The binder covers a largely hydrophobic surface on a CENP-V/GFA domain-containing protein from leotiomyceta. A helical methionine and phenylalanine, several nonpolar strand residues and the target's C-terminal tail form much of this site, with charged side chains nearby.

Target sequence: MSSGSCWCGNIKYEFDGDSKHVILCHCLTCQKISGATNTANIPVARDKLTVTSGSPKSHTEKHEDGFNLTKFFCGDCGTTLYKQADADMFATVSLVQAGTLDGPAKDKISQPSAELNVKVRQPWLAEVGAAAQKQGFV

Starting nanobody (VHH): EVQLVESGGGLVQPGRSLTLSCAASGFLIEYNTVGWYRQAPGKQRELVAAIVYGFIVYADSVKGRFTISRDNAKNSIYLQMNSLRPEDTALYYCAATVQRRRKLVIYWGQGTQVTVSS

The two are predicted to dock like this:
Amino acid sequence: MSSGSCWCGNIKYEFDGDSKHVILCHCLTCQKISGATNTANIPVARDKLTVTSGSPKSHTEKHEDGFNLTKFFCGDCGTTLYKQADADMFATVSLVQAGTLDGPAKDKISQPSAELNVKVRQPWLAEVGAAAQKQGFV
Amino acid sequence: EVQLVESGGGLVQPGRSLTLSCAASGFLIEYNTVGWYRQAPGKQRELVAAIVYGFIVYADSVKGRFTISRDNAKNSIYLQMNSLRPEDTALYYCAATVQRRRKLVIYWGQGTQVTVSS
Repeated sequence: MSSGSCWCGNIKYEFDGDSKHVILCHCLTCQKISGATNTANIPVARDKLTVTSGSPKSHTEKHEDGFNLTKFFCGDCGTTLYKQADADMFATVSLVQAGTLDGPAKDKISQPSAELNVKVRQPWLAEVGAAAQKQGFV
Repeated sequence: EVQLVESGGGLVQPGRSLTLSCAASGFLIEYNTVGWYRQAPGKQRELVAAIVYGFIVYADSVKGRFTISRDNAKNSIYLQMNSLRPEDTALYYCAATVQRRRKLVIYWGQGTQVTVSS
């Protein structure tokens, strides 16, 4: 059982799973959502993720690649906790934002197995180890 | 050219097993989103199982009975179907998400029929 929370602690979540499958996404939408150069995402089956405290707000916009993306965030502190995309097989998971993990799950975050949208990775960022390098999502 | 070719369907009795195979060409299945869908007559196509960057998802109706797997060397994905029930009767499609230009496009195989009946 893994858990996480927003910056202010008002929203807490849990999921049945680990932090072994980590995906970096450099797309322009992820840059805006994070306010950083990328997002670190842990896919979790949607029925395995439970918000245990608080109620996240959501915002949905069309991604530059033609699918809808919804971020779920704390309305008080602004922390994005997870995202959901409606693109085909991605619709089966929530993408937990790795930086919001707490306790042992945070300590167990694996190196990314893939980097997506490396065509727009900031040029000063190096490739992460043996992670698969994808120009887009594939 | 992207192609997905399913095989392994057939007529089986309830409680028996089948293995479906899907050979992919024109792209590499390694680290890609691939899966199996099914469509019964008069119903909408539904997800059966998917591999999303190594993470595996199953429909609730097949959890514990079906297993998705892949063989990167053969560029193939498989669906092991155990303890088959009449409600598993459907046309089973192999599927893959491939990015074309700036859009994610799902490609489908032709489908392979699975019929579970006495």

All structures and outcomes here are computed rather than measured, with each swap's effect inferred from how a structure prediction model rates the interface. Each variant is compared with the parent, the best design so far. Numbering is sequential along each chain and follows no antibody scheme.

## Lysine at 102

What does lysine in place of Arg102 do, where CDR3 only grazes the target's Glu64 and Asp65?

Predicted binding is about the same, and the parent stays. Lysine brushes the same residues, so either positive side chain seems adequate here.

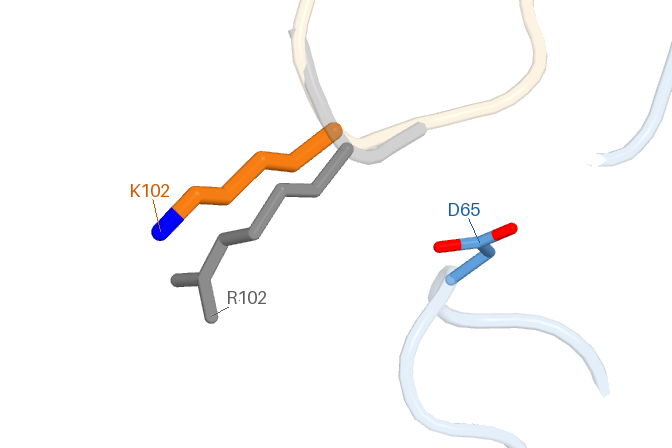
Lysine (orange) in place of Arg102 (gray), with the target's Asp65 in blue. Each close-up shows one of several predicted models, with close polar atoms joined by dashes; the text counts only contacts that most of the models share.

## Tryptophan at 55

In CDR2, Phe55 rests against the target's Pro43, Val44 and Val93. How does tryptophan in place of Phe55 fare?

The swap is predicted to weaken binding and is dropped. The model cannot place this variant reliably, so crowding by the larger ring is only a possibility.

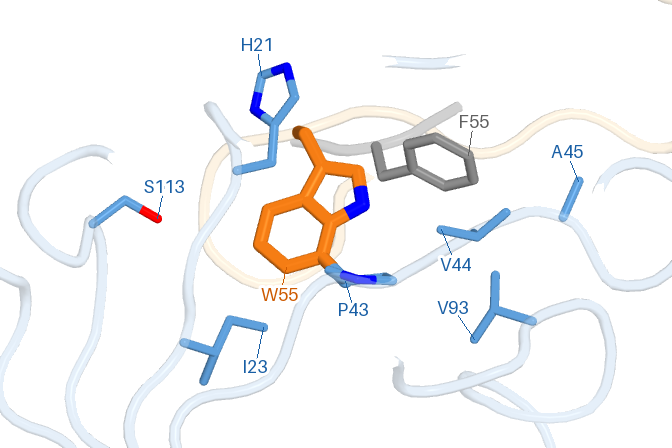
Tryptophan in place of Phe55, with target residues including Pro43, Val44 and Val93.

## Tryptophan at 104

What about tryptophan in place of Leu104, a CDR3 residue nestled against the target's Phe67, Phe90 and Phe137?

Weaker binding is predicted, so leucine stays. The bound arrangement becomes uncertain; perhaps the three rings leave room for leucine but too little for a rigid indole.

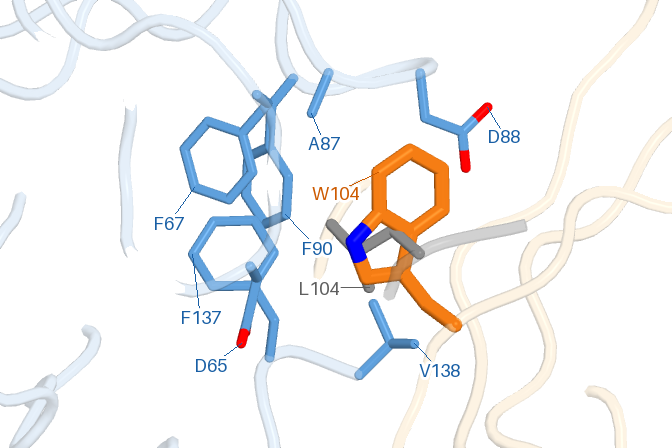
Tryptophan in place of Leu104, with target residues including Phe67, Phe90 and Phe137.

## Threonine at 53

Tyr53 in CDR2 touches the target's Ile23, Phe90 and Leu116 and hydrogen-bonds to the backbone of its Phe137. What comes of threonine in place of Tyr53?

This is predicted to weaken binding and is set aside. No dependable pose emerges, though threonine is probably too short to reproduce tyrosine's contacts.

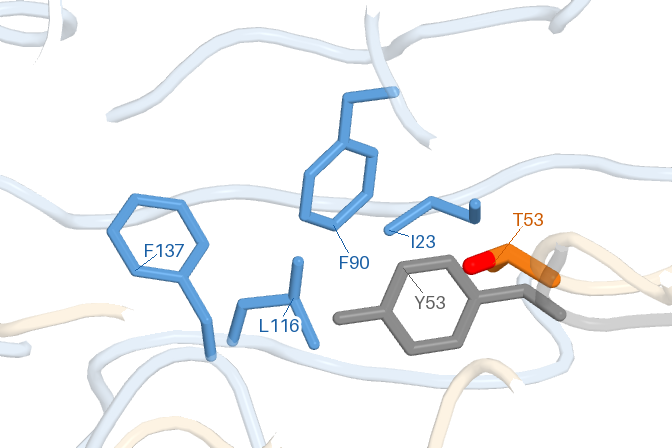
Threonine in place of Tyr53, laid onto the parent's pose, with the target's Ile23, Phe90, Leu116 and Phe137.

## Tryptophan at 32

What happens with tryptophan in place of Asn32, which lies in CDR1 against the target's terminal Val138?

Modelled binding weakens, and asparagine remains. Excess bulk is a plausible cause, but the complex is too uncertain for contacts to explain the result.

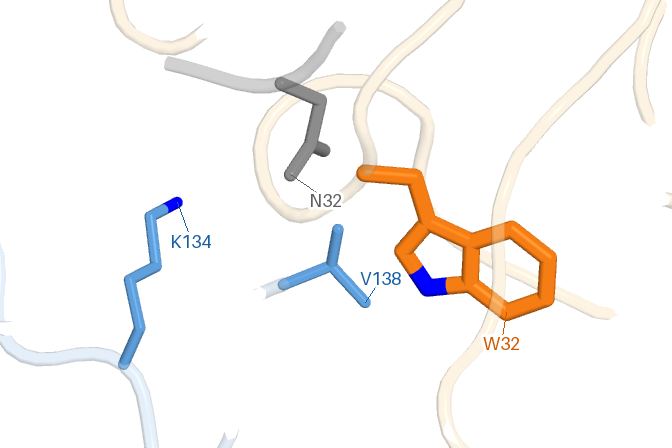
Tryptophan in place of Asn32, with the target's Lys134 and Val138.

## Valine at 55

How does valine in place of Phe55 compare, given that the ring contacts the target's Pro43, Val44 and Val93?

It is predicted to strengthen binding greatly, and this variant becomes the parent. Valine keeps Pro43 and Val93 and trades Val44 for Ala45. The binder's Tyr31, Val52 and Tyr53 gain contacts with the target's Lys134, Val93 and Pro43, respectively.

A like-charge pairing of binder Lys63 with target Lys48 disappears, though so do binder Leu47's contact with Thr92 and binder Gln99's hydrogen bond to Asp65. A compact hydrophobic side chain may let the loops settle more snugly.

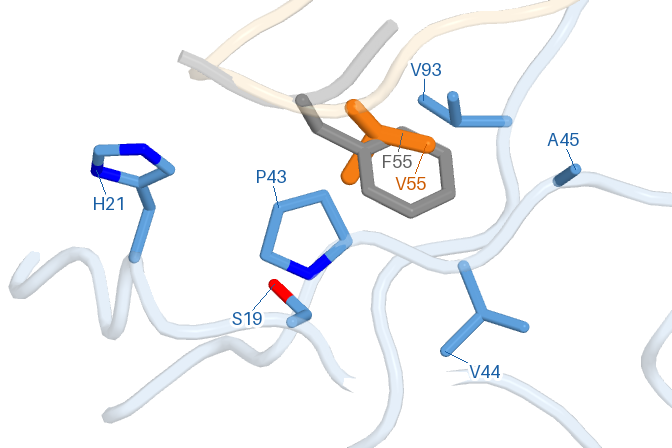
Valine in place of Phe55, with target residues including Pro43, Ala45 and Val93.

## Proline at 33

Thr33 in CDR1 now meets the target's helical Met89 and Phe90. What does proline in place of Thr33 bring?

Stronger binding is predicted, and the swap is carried forward. Proline keeps both contacts and adds the target's Val138, although the binder's Tyr31, Tyr53 and Thr97 lose touch with target Ala132, Leu95 and Phe90, respectively. Its nonpolar ring probably suits this greasy patch and may stiffen the loop.

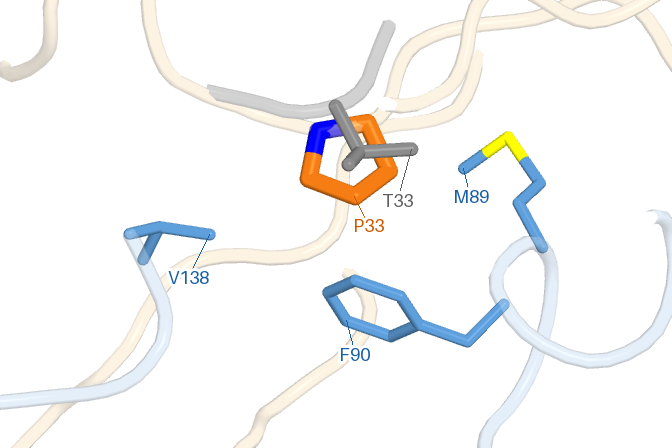
Proline in place of Thr33, with the target's Met89, Phe90 and Val138.

## Methionine at 52

What follows from methionine in place of Val52, where CDR2 presses on the target's Met89, Phe90 and Val93?

Predicted binding weakens sharply, so valine stays. Methionine touches the same three residues, and binder Leu47 regains target Thr92. However, the binder's Pro33, Tyr53 and Val55 lose the target's Val138, Pro43 and Ala45, respectively, suggesting that the longer chain pushes its neighbours out of position.

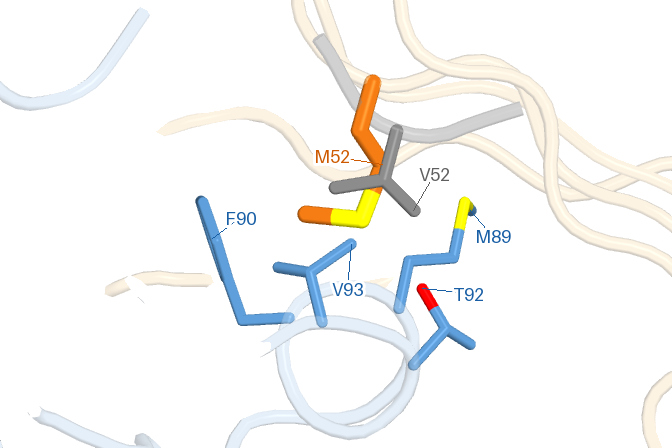
Methionine in place of Val52, with the target's Met89, Phe90, Thr92 and Val93.

## Aspartate at 106

Ile106 in CDR3 leans on the target's Asp88. How does aspartate in place of Ile106 do?

It is predicted to weaken binding and is not kept. The contact persists but now brings two negative charges together. Their repulsion likely outweighs a regained contact between binder Tyr31 and target Ala132.

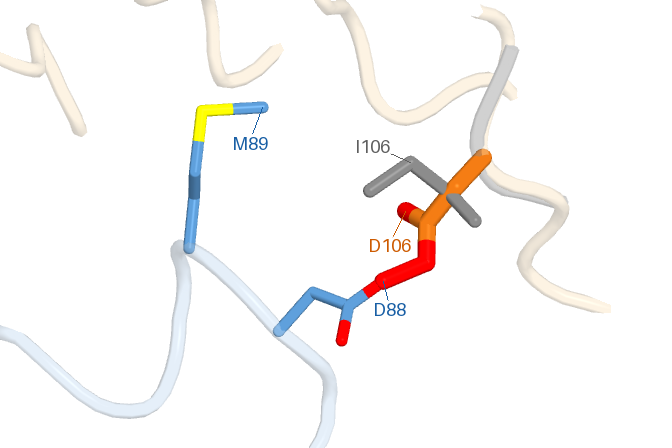
Aspartate in place of Ile106, with the target's Asp88 and Met89.

## Glycine at 33

What is the effect of glycine in place of Pro33, whose ring meets the target's Met89, Phe90 and Val138?

The model predicts weaker binding, and proline is retained. Glycine scarcely reaches those residues, although binder Thr97 recovers its contact with Phe90. Lost packing and a looser backbone could both contribute.

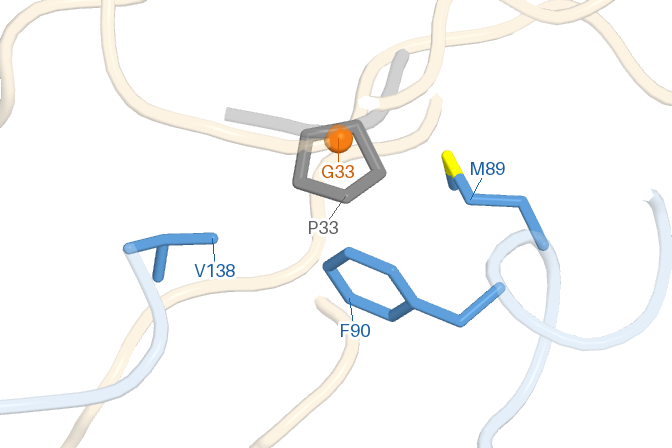
Glycine in place of Pro33, with the target's Met89, Phe90 and Val138.

## Isoleucine at 55

The parent's Val55 sits against the target's Pro43, Ala45 and Val93. What about isoleucine in place of Val55?

Predicted binding hardly moves, and valine stays. Isoleucine makes the same contacts, so this patch appears to prefer a branched aliphatic side chain to either aromatic one tried.

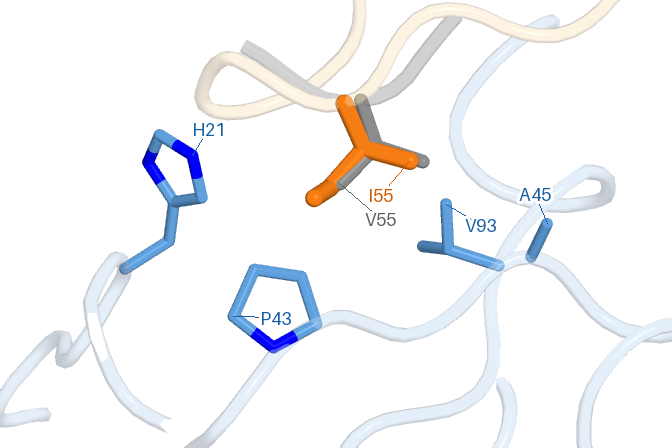
Isoleucine in place of Val55, with the target's His21, Pro43, Ala45 and Val93.

## Valine at 53

The parent's Tyr53 contacts the target's Ile23, Pro43, Phe90 and Leu116 and bonds to the Phe137 backbone. How does valine in place of Tyr53 fare?

Binding is expected to weaken, so the parent stands. Valine keeps only Pro43, while its backbone hydrogen-bonds to target His21 and binder Tyr31 picks up target Ala132. These gains apparently cannot replace tyrosine's reach.

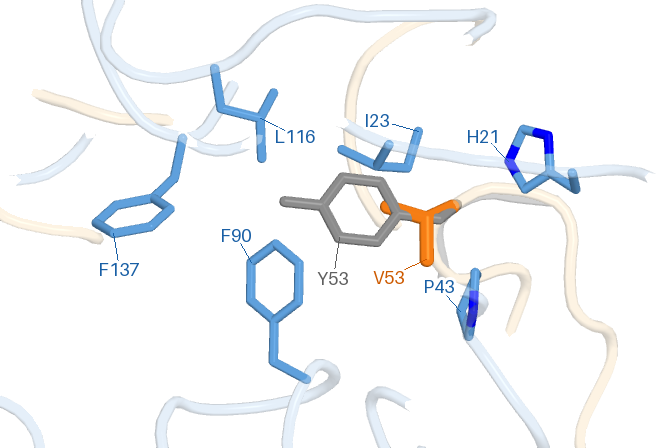
Valine in place of Tyr53, with target residues including His21, Pro43, Phe90 and Phe137.

## Serine at 29

What does serine in place of Ile29 do, at a CDR1 position with no lasting target contact?

The swap is predicted to strengthen binding and joins the parent. Serine hydrogen-bonds to the target's Lys134. Binder Tyr31 gains a hydrogen bond to the target's Ser113 backbone and contacts with its Ala114 and Ala132, while binder Pro33 loses Val138. The small polar side chain may help anchor CDR1 along these strands.

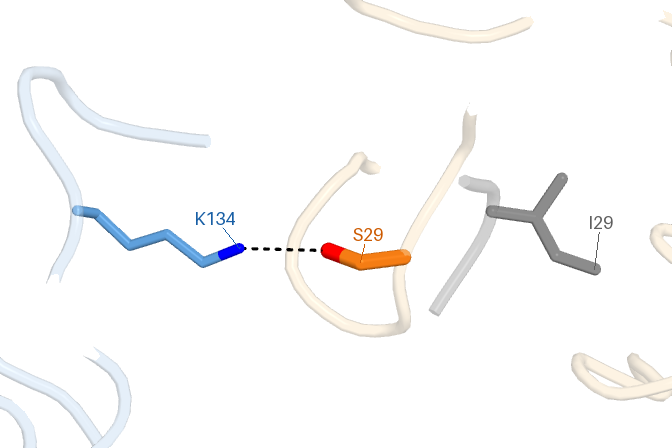
Serine in place of Ile29, with the target's Lys134.

## Phenylalanine at 31

Tyr31 in CDR1 now bonds to the target's Ser113 backbone and lies against its Ala114, Ala132, Lys134 and Val138. What happens with phenylalanine in place of Tyr31?

Much weaker binding is predicted, and tyrosine stays. Phenylalanine holds no stable contact, binder Ser29 loses its bond to Lys134, and binder Val55 leaves target Ala45. Only a hydroxyl is removed, so its hydrogen bond probably holds the ring in position.

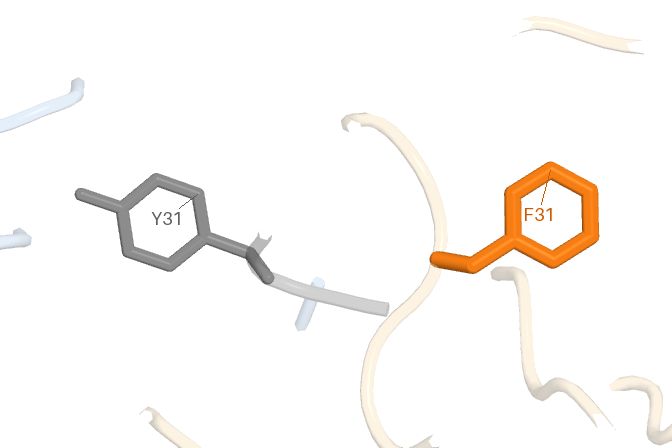
Phenylalanine in place of Tyr31, with the parent laid onto the variant's pose.

## Alanine at 53

What comes of alanine in place of Tyr53, which spans the target's Ile23, Pro43, Phe90, Leu116 and Phe137 backbone?

Computed binding weakens, and the swap is dropped. Alanine touches only Pro43, though binder Leu104 gains target Val138. Like threonine and valine, it presumably lacks the length to bridge the site.

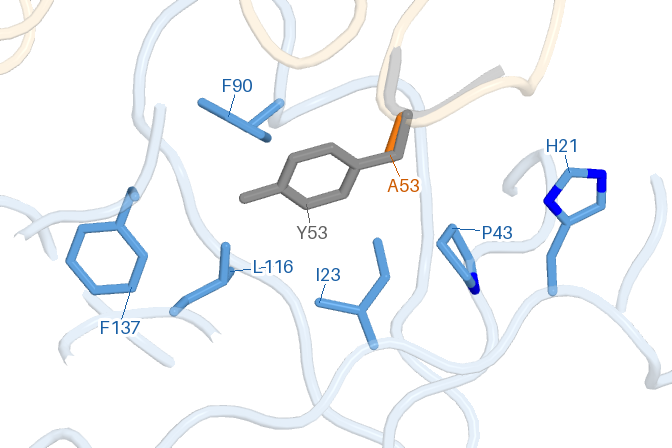
Alanine in place of Tyr53, with target residues including Ile23, Pro43, Phe90 and Phe137.

## Methionine at 32

The binder's Asn32 still rests on the target's Val138. How does methionine in place of Asn32 compare?

Predicted binding is essentially unchanged, so asparagine remains. Methionine makes the same contact, and its flexibility may let it fit more easily than tryptophan.

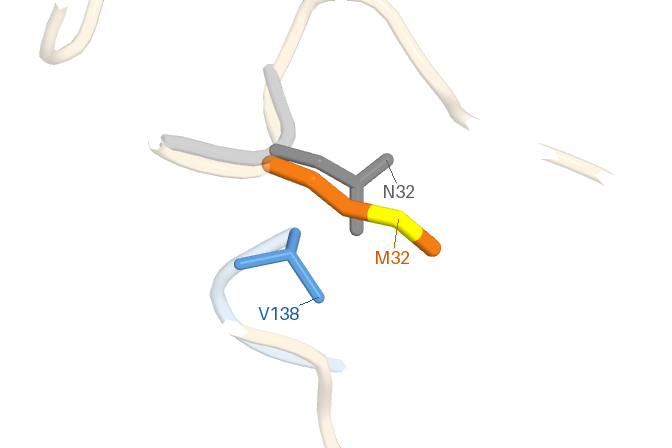
Methionine in place of Asn32, with the target's Val138.

## Phenylalanine at 97

What follows from phenylalanine in place of Thr97, a CDR3 residue that just skims the target's Asp88, Met89, Phe90 and Val138?

It is predicted to weaken binding, and threonine stays. The ring presses on target Ala87 through Phe90, and binder Leu104 gains Val138. Yet binder Tyr53 loses target Leu116, and binder Gln99 loses the bond it makes to target Asp65 in this parent. The added bulk seems to disturb more useful contacts than it creates.

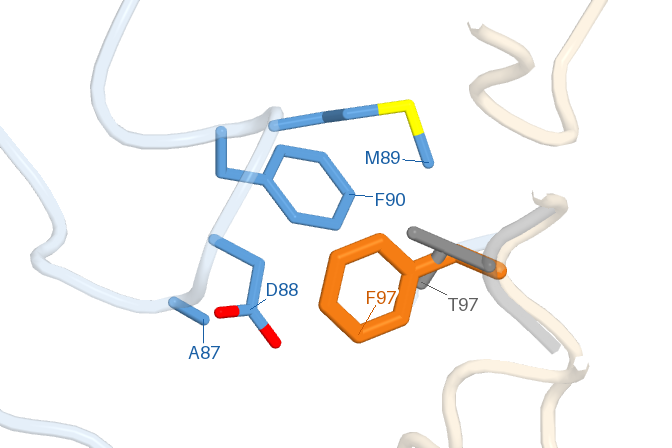
Phenylalanine in place of Thr97, with the target's Ala87, Asp88, Met89 and Phe90.

## What this target wants

The best design carries valine in place of Phe55, proline in place of Thr33 and serine in place of Ile29. It is predicted to bind far more strongly than the start, with a confidently modelled interface.

Final sequence: EVQLVESGGGLVQPGRSLTLSCAASGFLSEYNPVGWYRQAPGKQRELVAAIVYGVIVYADSVKGRFTISRDNAKNSIYLQMNSLRPEDTALYYCAATVQRRRKLVIYWGQGTQVTVSS

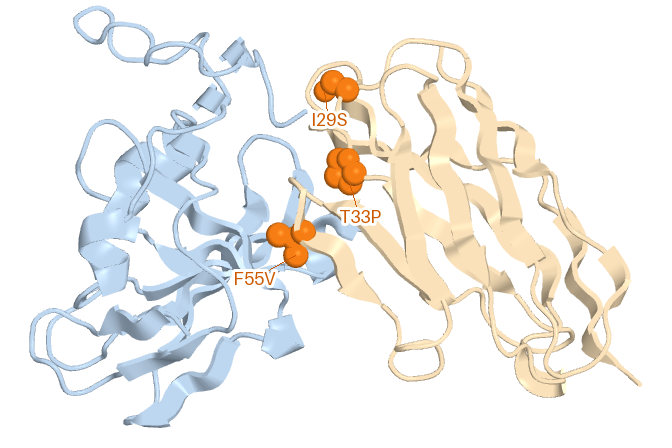
The final complex, with the target pale blue, the binder pale orange and side chains that differ from the start as orange spheres.

The predictions favor closely fitting nonpolar side chains over the target's hydrophobic surface: the binder's Pro33 and Val52 on Met89 and Phe90, its Leu104 among the three phenylalanines, and valine or isoleucine at 55. They also favor two binder tyrosines, Tyr31 and Tyr53, which combine ring packing with hydrogen bonds to the target's backbone, and serine at 29 to engage target Lys134.

Binder position 102 tolerates lysine, and position 32 tolerates methionine. The predictions argue against aromatic bulk at 32, 55, 97 or 104, methionine at 52, glycine at 33, short side chains at 53, loss of the hydroxyl at 31, and a negative charge at 106 beside the target's Asp88.